Scientist: The target is a BTB domain-containing protein from Pseudomonadota.

Target sequence: MTESPFVTHRAILVDADYSAAGFLQSFAMAMYAGGAFPMDAKGLRNLDDHHLRVFQEMAASYRRHGEGDPDFVDVCEAIKAKRVAYAVRIKSELDEVLACDPDQYEGGRHDHSESVRFYEREHEKNLERRWIDPA

Starting nanobody sequence: EVQLVESGGGVVQPGRSLRLSCAASGFAFGRSYMHWVRQAPGKGLEWIGNISFSGRTYYNPSLKSLVTISRDDSTNTLYLQMNSLRAEDTAIYYCARPDPRRPSADGIAYWGKGTLVTVSS

Structure prediction before any mutation:
């Protein structure tokens, strides 16, 4: 019996943070939750042969087993948990930076302002992609 | 010059605990976020967690129950406590300091030389 691609490729689908892994993770979530988690199909152009094979294996397995595959469900729940944890961390770090005296910040007022902009932008992205709910 | 020097690595048996240290100099350590990152042989970098300048910690969810990050601002030292070590925890462990404009893991600008931890019977 062939092992599920959601077991074989778990490191890519849950642990990895690079662009092609992110695309495969979005594909898993699009299959799992449909329109709530859309994927950008243009990401296929950036896959090397290895990640294209992973994508094809994921599609074939989902077609055969769908949400009845417990390994698929487990991977999708792990991706969701990782996304939520990241978004919560970004919000918490934004709040900490905002509470910091700009004159006491490493790098001074300029770097403080840049950090605030980074965290604000990242938090807005997380709200838009539904990785965190509005307060 | 920013310097980060890790120590405390070595060969340990599975199930044991190990504490890594990172001596920091050349920057305002007490005002900086600090990170731990590791790289297993033949694998990519894996973020372990961070600690903020106020002492708040965040961890990679996959590792949360196994690691603890702490800091001592009076000695400019960052610590990583690892428990219940497994063979898969064999890696080079790096402490890392982010660019203050991006203190999250995406903004890491300075790396230590790393310390090797080998988990083997």
């Amino acid at each position: 019996m062939t092992e599920s691609p959601f077991v074989t490729h778990r490191a890519i689908l849950v642990d990895a943070d690079y662009s092609a892994a992110g695309f495969l993770q979005s594909f898993a979530m699009a299959m799992y939750a449909g329109g709530a988690f859309p994927m950008d199909a243009k990401g296929l152009r950036n896959l090397d042969d290895h990640h294209l094979r992973v994508f094809q294996e994921m599609a074939a397995s989902y077609r055969r087993h769908g949400e009845g595959d417990p390994d698929f469900v487990d991977v999708c729940e792990a991706i969701k948990a990782k996304r939520v944890a990241y978004a919560v961390r970004i919000k918490s770090e934004l709040d900490e930076v905002l509470a910091c005296d700009p004159d006491q910040y490493e790098g001074g007022r300029h770097d403080h302002s840049e950090s605030v902009r980074f965290y604000e932008r990242e938090h807005e992205k997380n709200l838009e992609r539904r990785w965190i709910d509005p307060a | 010059e920013v310097q980060l020097v890790e120590s405390g690595g070595g060969v340990v048996q599975p199930g044991r605990s190990l504490r890594l240290s990172c001596a920091a100099s050349g920057f305002a350590f007490g005002r900086s976020y600090m990170h731990w990152v590791r790289q297993a042989p033949g694998k990519g970098l894996e973020w372990i967690g961070n600690i903020s300048f106020s002492g708040r910690t965040y961890y990679n969810p996959s590792l949360k129950s196994l690691v603890t990050i702490s800091r001592d601002d009076s000695t400019n030292t960052l610590y990583l406590q690892m428990n219940s070590l497994r063979a898969e925890d064999t890696a080079i462990y790096y402490c890392a300091r982010p660019d203050p404009r991006r203190p999250s893991a995406d903004g890491i600008a300075y790396w230590g030389k790393g310390t090797l931890v080998t988990v083997s019977s």

Every structure and binding outcome here is predicted rather than measured.

What happens with F27W, F53Y and R101G in the nanobody?

Colleague: Predicted affinity is far lower than for the starting design, our running best. Originally, binder Phe53 in CDR2 rests against target Glu96 and Cys100, binder Arg101 in CDR3 lies against target Asp111 and Glu114, and binder Phe27 only grazes the target. The variant has no reliable pose, but glycine plausibly costs it a positive side chain beside an acidic patch.

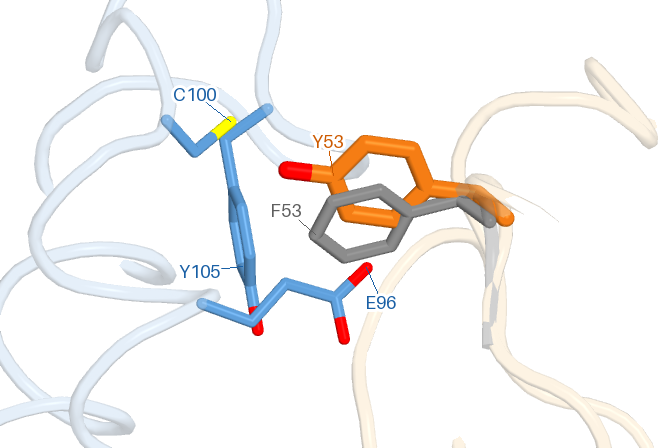
F53Y is overlaid on the earlier pose, with the old side chain gray, the new one orange, and target Glu96, Cys100 and Tyr105 blue. Dashes in these pictures mark polar contacts in a single prediction; the discussion ignores those that don't recur across predictions.

Scientist: What about N50F, Y58D and R101N?

Colleague: That design ranks far worse and cannot be placed with confidence. In the running best, binder Asn50 hydrogen-bonds to target Glu93, while binder Tyr58 lies against target Arg89 and bonds to Ser92. Phenylalanine's side chain cannot hydrogen-bond like asparagine's, and aspartate has no ring to pack, so either loss could contribute.

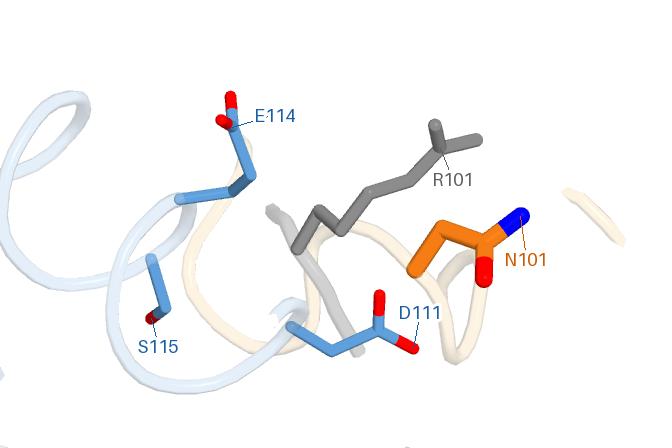
R101N is overlaid near target Asp111, Glu114 and Ser115.

Scientist: How do S32A, F53P, Y58N and D106G fare?

Colleague: They are far inferior by the score, with no dependable pose. Alanine removes the hydroxyl of binder Ser32, a CDR1 residue that bonds to target Glu106, and CDR2 loses the rings at 53 and 58. Binder Asp106 only brushes target Tyr86, though glycine there might loosen CDR3.

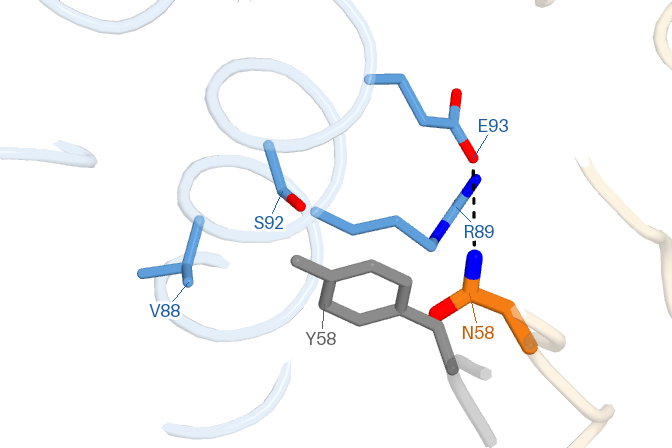
Y58N is shown with target Val88, Arg89, Ser92 and Glu93.

Scientist: And R31Y, F53R, Y58F and P103R?

Colleague: Predicted affinity is much lower. Before the change, binder Arg31 hydrogen-bonds to target Gln104, and binder Pro103 sits against target Tyr119. The new contacts are uncertain, but long, charged arginines may be poor replacements for the nonpolar rings at 53 and 103.

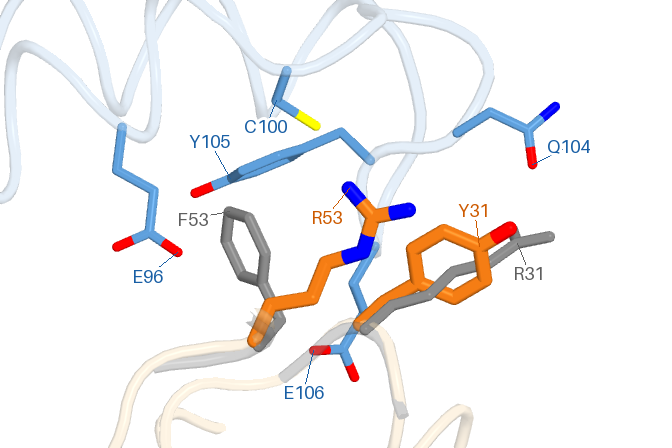
F53R and R31Y are overlaid near target Glu96, Cys100 and Gln104.

Scientist: What do R31L, S32R and R101Y give?

Colleague: A design that ranks far worse and has no trustworthy placement. Leucine cannot reproduce arginine's side-chain hydrogen bonding at target Gln104. Arginine at binder position 32 might complement target Glu106 in charge, but is perhaps too bulky for serine's place.

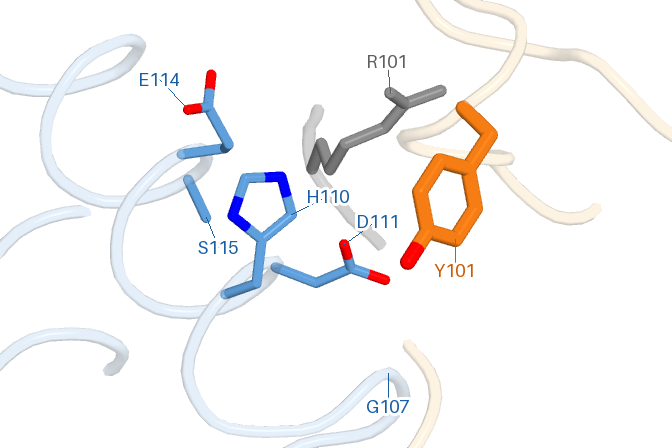
R101Y is overlaid near target His110, Asp111 and Glu114.

Scientist: Suppose the substitutions are N50D, S52R, S54P and P103V.

Colleague: By the score, that is far inferior. Binder Asn50 bonds to target Glu93, and binder Ser52 and Ser54 bond to target Glu96. No convincing pose emerges, so I can only infer that aspartate repels the nearby glutamate, or that arginine and proline disturb a loop of small hydrogen-bond donors.

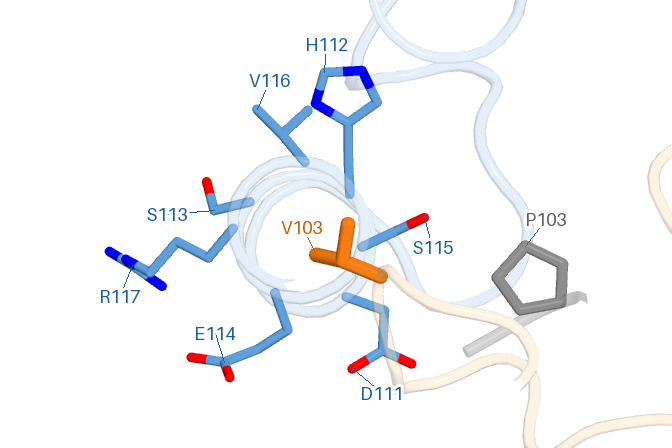
P103V is overlaid near target Asp111, Glu114 and Ser115.

Scientist: How about N50E, Y58D, P103Y and S104Y?

Colleague: Predicted affinity is far lower, and the binding geometry is unresolved. Glutamate at binder position 50 would face target Glu93, another acid. In CDR3, Pro103 and the backbone of Ser104 meet target Tyr119, where adjacent tyrosines may be hard to accommodate.

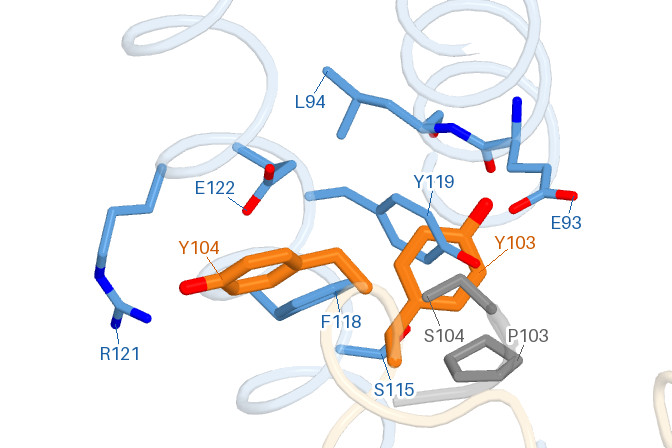
S104Y and P103Y are overlaid near target Ser115, Phe118 and Tyr119.

Scientist: What comes of R31L, R97M, P103L and S104K?

Colleague: The design ranks far worse. Binder Arg97 in CDR3 forms a salt bridge with target Glu106, which neutral methionine cannot keep. The binder residues touching target Gln104 and Tyr119 change too, and no firm pose results, so the bridge is only one candidate cause.

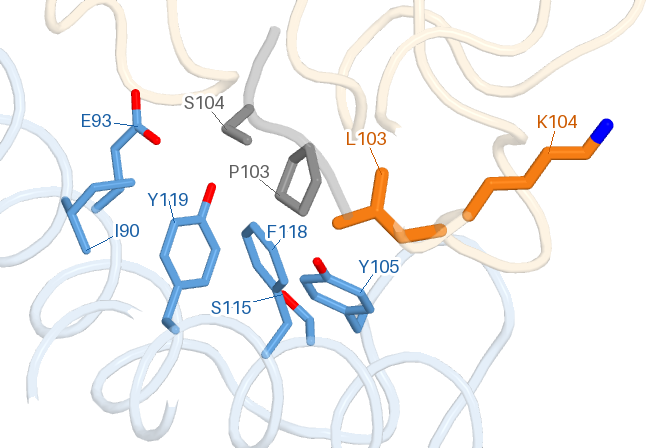
P103L and S104K are overlaid near target Ser115, Phe118 and Tyr119.

Scientist: And R31L, Y58F, P100D and D106R?

Colleague: That combination is far inferior by the score, leaving the starting design as the running best. Binder Pro100 rests on target Glu106 and bonds through its backbone to target Tyr105. The variant's position is uncertain, but aspartate would probably set acid against acid while freeing a backbone that proline restrains.

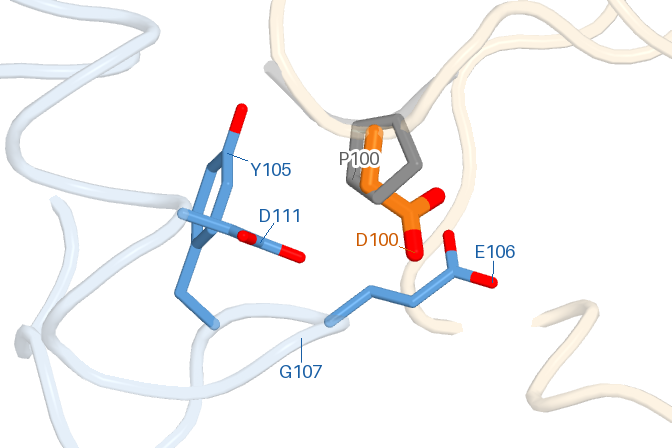
P100D is overlaid near target Tyr105, Glu106 and Asp111.

Scientist: What happens with A28P, Y33M and A105S?

Colleague: Predicted affinity is far higher, and all three carry forward into a new running best. In CDR1, Pro28 packs against target Glu106, which alanine only grazed. Binder Tyr33 lay against target Glu93 and bonded to Glu96; Met33 instead fits against target Ser92 and Glu96, bonding to the latter through its backbone. In CDR3, where Ala105 had no steady partner, Ser105 meets target Tyr86 and makes a backbone hydrogen bond to target Arg89.

The pose shifts as well. Binder His35 gains contact with target Arg89 and a hydrogen bond to Glu93, while binder Ser32, Asn50 and Ser54 lose hydrogen bonds, and framework Lys43 approaches the like-charged target Arg10. Flexible methionine may permit this reseating, but no substitution is tested alone.

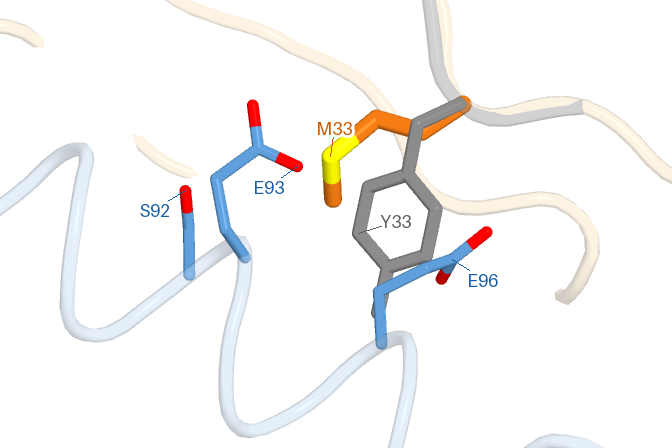
Y33M is shown with target Ser92, Glu93 and Glu96, the old binder overlaid on the new pose.

Scientist: From there, what do F53W, R97K, P98L and G107R do?

Colleague: The design ranks about the same, so the running best stays. Binder Lys97 keeps the salt bridge to target Glu106, suggesting that either positive side chain can serve. Binder Leu98 packs against target Glu93, which proline hardly reached, while binder Trp53 still touches target Glu96 but loses Ala99 and Cys100. Binder Arg107 finds no lasting partner. Gains and losses may cancel.

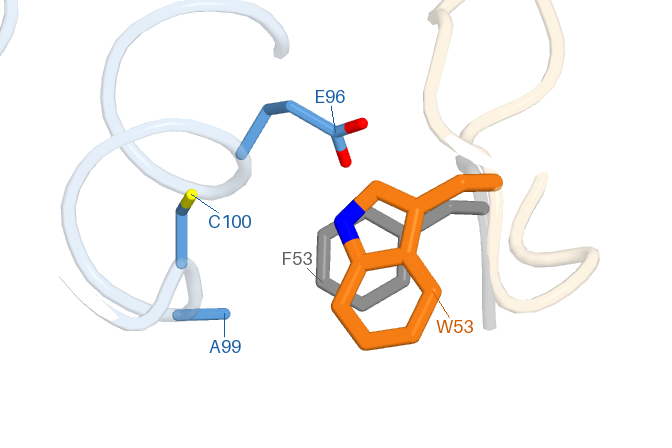
F53W is shown with target Glu96, Ala99 and Cys100.

Scientist: And R31W, F53W, P98L and D106G?

Colleague: Predicted affinity is lower. Binder Trp53 hydrogen-bonds to target Glu96 and the binder Gly106 backbone to target Arg89, but Trp31 and Leu98 in the binder make little or no contact. Meanwhile binder Pro28 loses its packing, and binder Met33 and His35 lose their bonds to target Glu96 and Glu93. Those indirect losses may outweigh the gains.

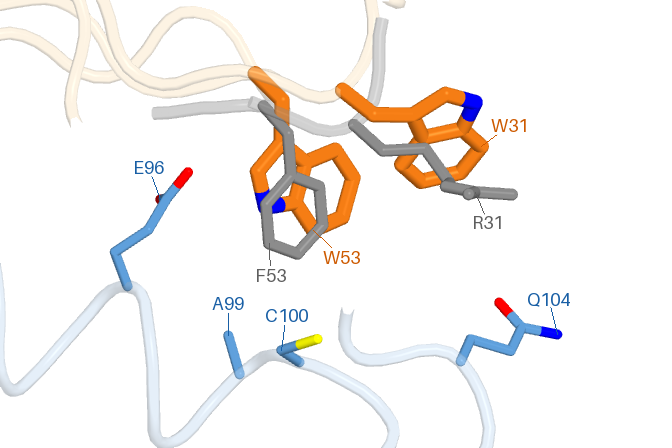
F53W and R31W are shown with target Glu96, Ala99, Cys100 and Gln104.

Scientist: How do P28D, S32D, P103D and S104D fare?

Colleague: They rank far worse, with no credible pose. Binder positions 28 and 32 lie near target Glu106, so charge repulsion is a reasonable inference. Binder Pro103 nestles against target Ser115, Phe118 and Tyr119, a largely aromatic surface unlikely to suit aspartate.

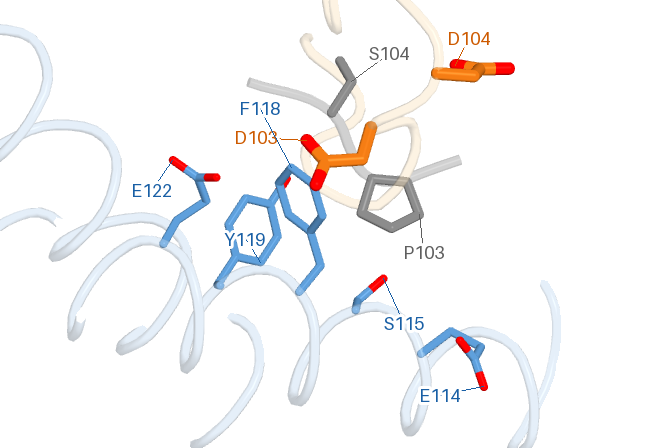
P103D and S104D are overlaid near target Glu114, Phe118 and Tyr119.

Scientist: What about M33A, H35Q and P100I?

Colleague: The result is far inferior by the score. Binder Ala33 keeps only methionine's packing against target Glu96, and binder Gln35 scarcely reaches histidine's partners, target Arg89 and Glu93. Binder Ile100 gains contact with target Glu93, Glu96 and Tyr119, but the pose moves, and binder Pro28 and Phe53 lose contacts. Broader packing at one position apparently fails to compensate.

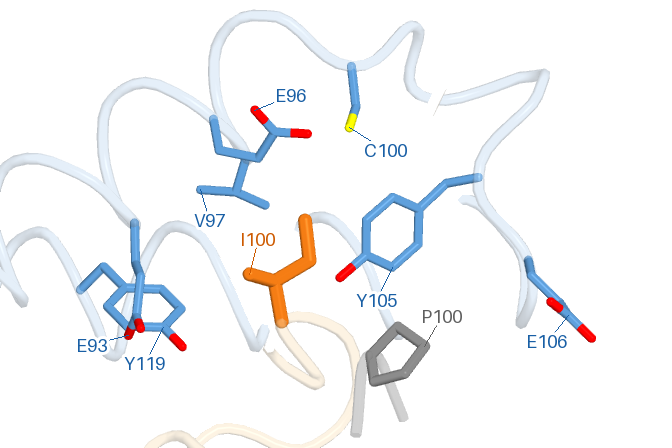
P100I is shown with target Glu93, Glu96, Tyr105 and Tyr119.

Scientist: And G30S, S54R, D106P and I108L?

Colleague: This design ranks better and becomes the running best, with all four kept. Binder Asp106 only grazed target Arg89; Pro106 bonds to it through the backbone and packs against target Phe118. Proline suits an aromatic face and may steady CDR3, though its effect is not isolated. Binder Arg54 and Leu108 just brush target Ala99 and Arg89 respectively, and binder Ser30 has no stable contact. Binder Pro103 trades target Phe118 and Tyr119 for Asp111 and Glu114, and binder Ser105 stops packing against target Tyr86.

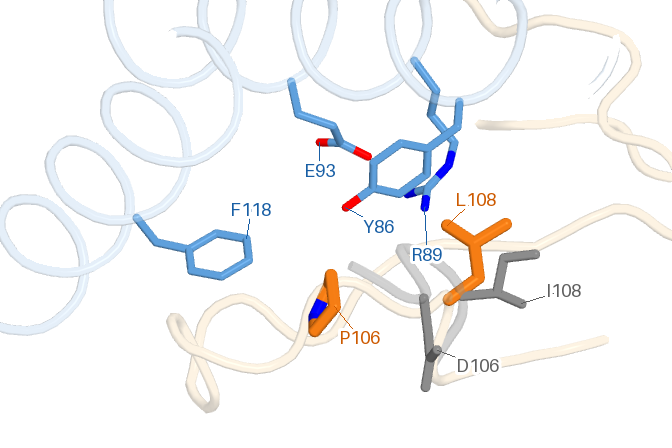
D106P and I108L are shown with target Tyr86, Arg89 and Phe118, the old binder overlaid on the new pose.

Scientist: What follows from P28A, R31K, M33F and Y58N?

Colleague: Much lower predicted affinity. Binder Ala28 barely reaches target Glu106, binder Phe33 retains only target Glu93, and binder Asn58 touches target Arg89 in place of tyrosine's partners, Ser92 and Asp95. The pose shifts and binder His35 loses its contacts. Binder Lys31 bonds to target Gln104, and binder Ser32, Asn50 and Ser52 recover their original hydrogen bonds, suggesting a return toward the starting arrangement.

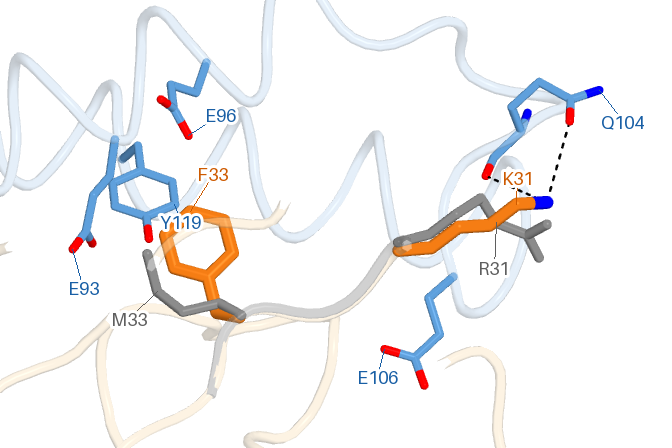
M33F and R31K are shown with target Glu93, Glu96 and Gln104, the old binder overlaid on the new pose.

Scientist: How about R31H, F53Y and R101S?

Colleague: That ranks far worse than the running best. Binder Ser101 loses arginine's salt bridge to target Glu106, and binder His31 has no consistent partner. The pose changes, with binder Tyr53 meeting target Pro70 and Asp71 instead of Glu96, Ala99 and Cys100. Either the lost charge or the added hydroxyl could be responsible, but the contacts do not settle it.

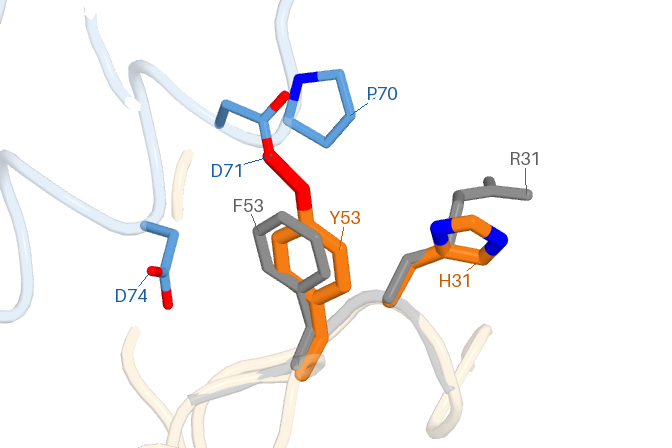
F53Y and R31H are shown with target Pro70, Asp71 and Asp74, the old binder overlaid on the new pose.

Scientist: Which design is best overall?

Colleague: The one combining A28P, Y33M and A105S with G30S, S54R, D106P and I108L. It ranks far better than the start, and its interface is confidently predicted.

Its sequence: EVQLVESGGGVVQPGRSLRLSCAASGFPFSRSMMHWVRQAPGKGLEWIGNISFRGRTYYNPSLKSLVTISRDDSTNTLYLQMNSLRAEDTAIYYCARPDPRRPSSPGLAYWGKGTLVTVSS

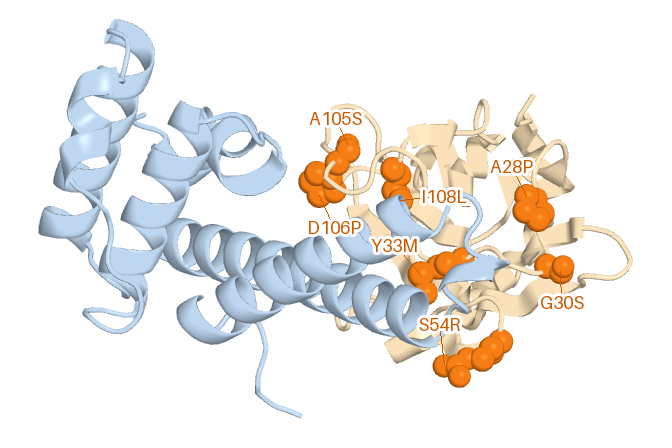
The whole complex is shown with the target pale blue, the binder pale orange, and side chains that differ from the start as orange spheres.

Scientist: What does this target want from a binder?

Colleague: The predictions favor close packing along the target helix that carries Arg89, Ser92, Glu93, Asp95 and Glu96. The binder supplies flexible Met33, hydrogen-bonding His35 and Asn50, aromatic Phe53 and Tyr58, and Arg56, which pairs with target Asp95. Framework Trp47, Asn60 and Pro61 cover the nonpolar patch at target Val84, Ala85 and Val88.

Around target Glu106, they favor positive side chains at binder positions 97 and 101, with prolines packing at 28 and 100. Further along CDR3, Pro103 meets target Asp111, Glu114 and Ser115, while binder Pro106 engages target Arg89 and Phe118.

They disfavor designs that add acids near the target's glutamates, remove the positive charge at binder 97 or 101, put alanine or an aromatic ring at 33, or strip the aromatic rings from 53 and 58. Because the substitutions always come in groups, each of these preferences remains an inference.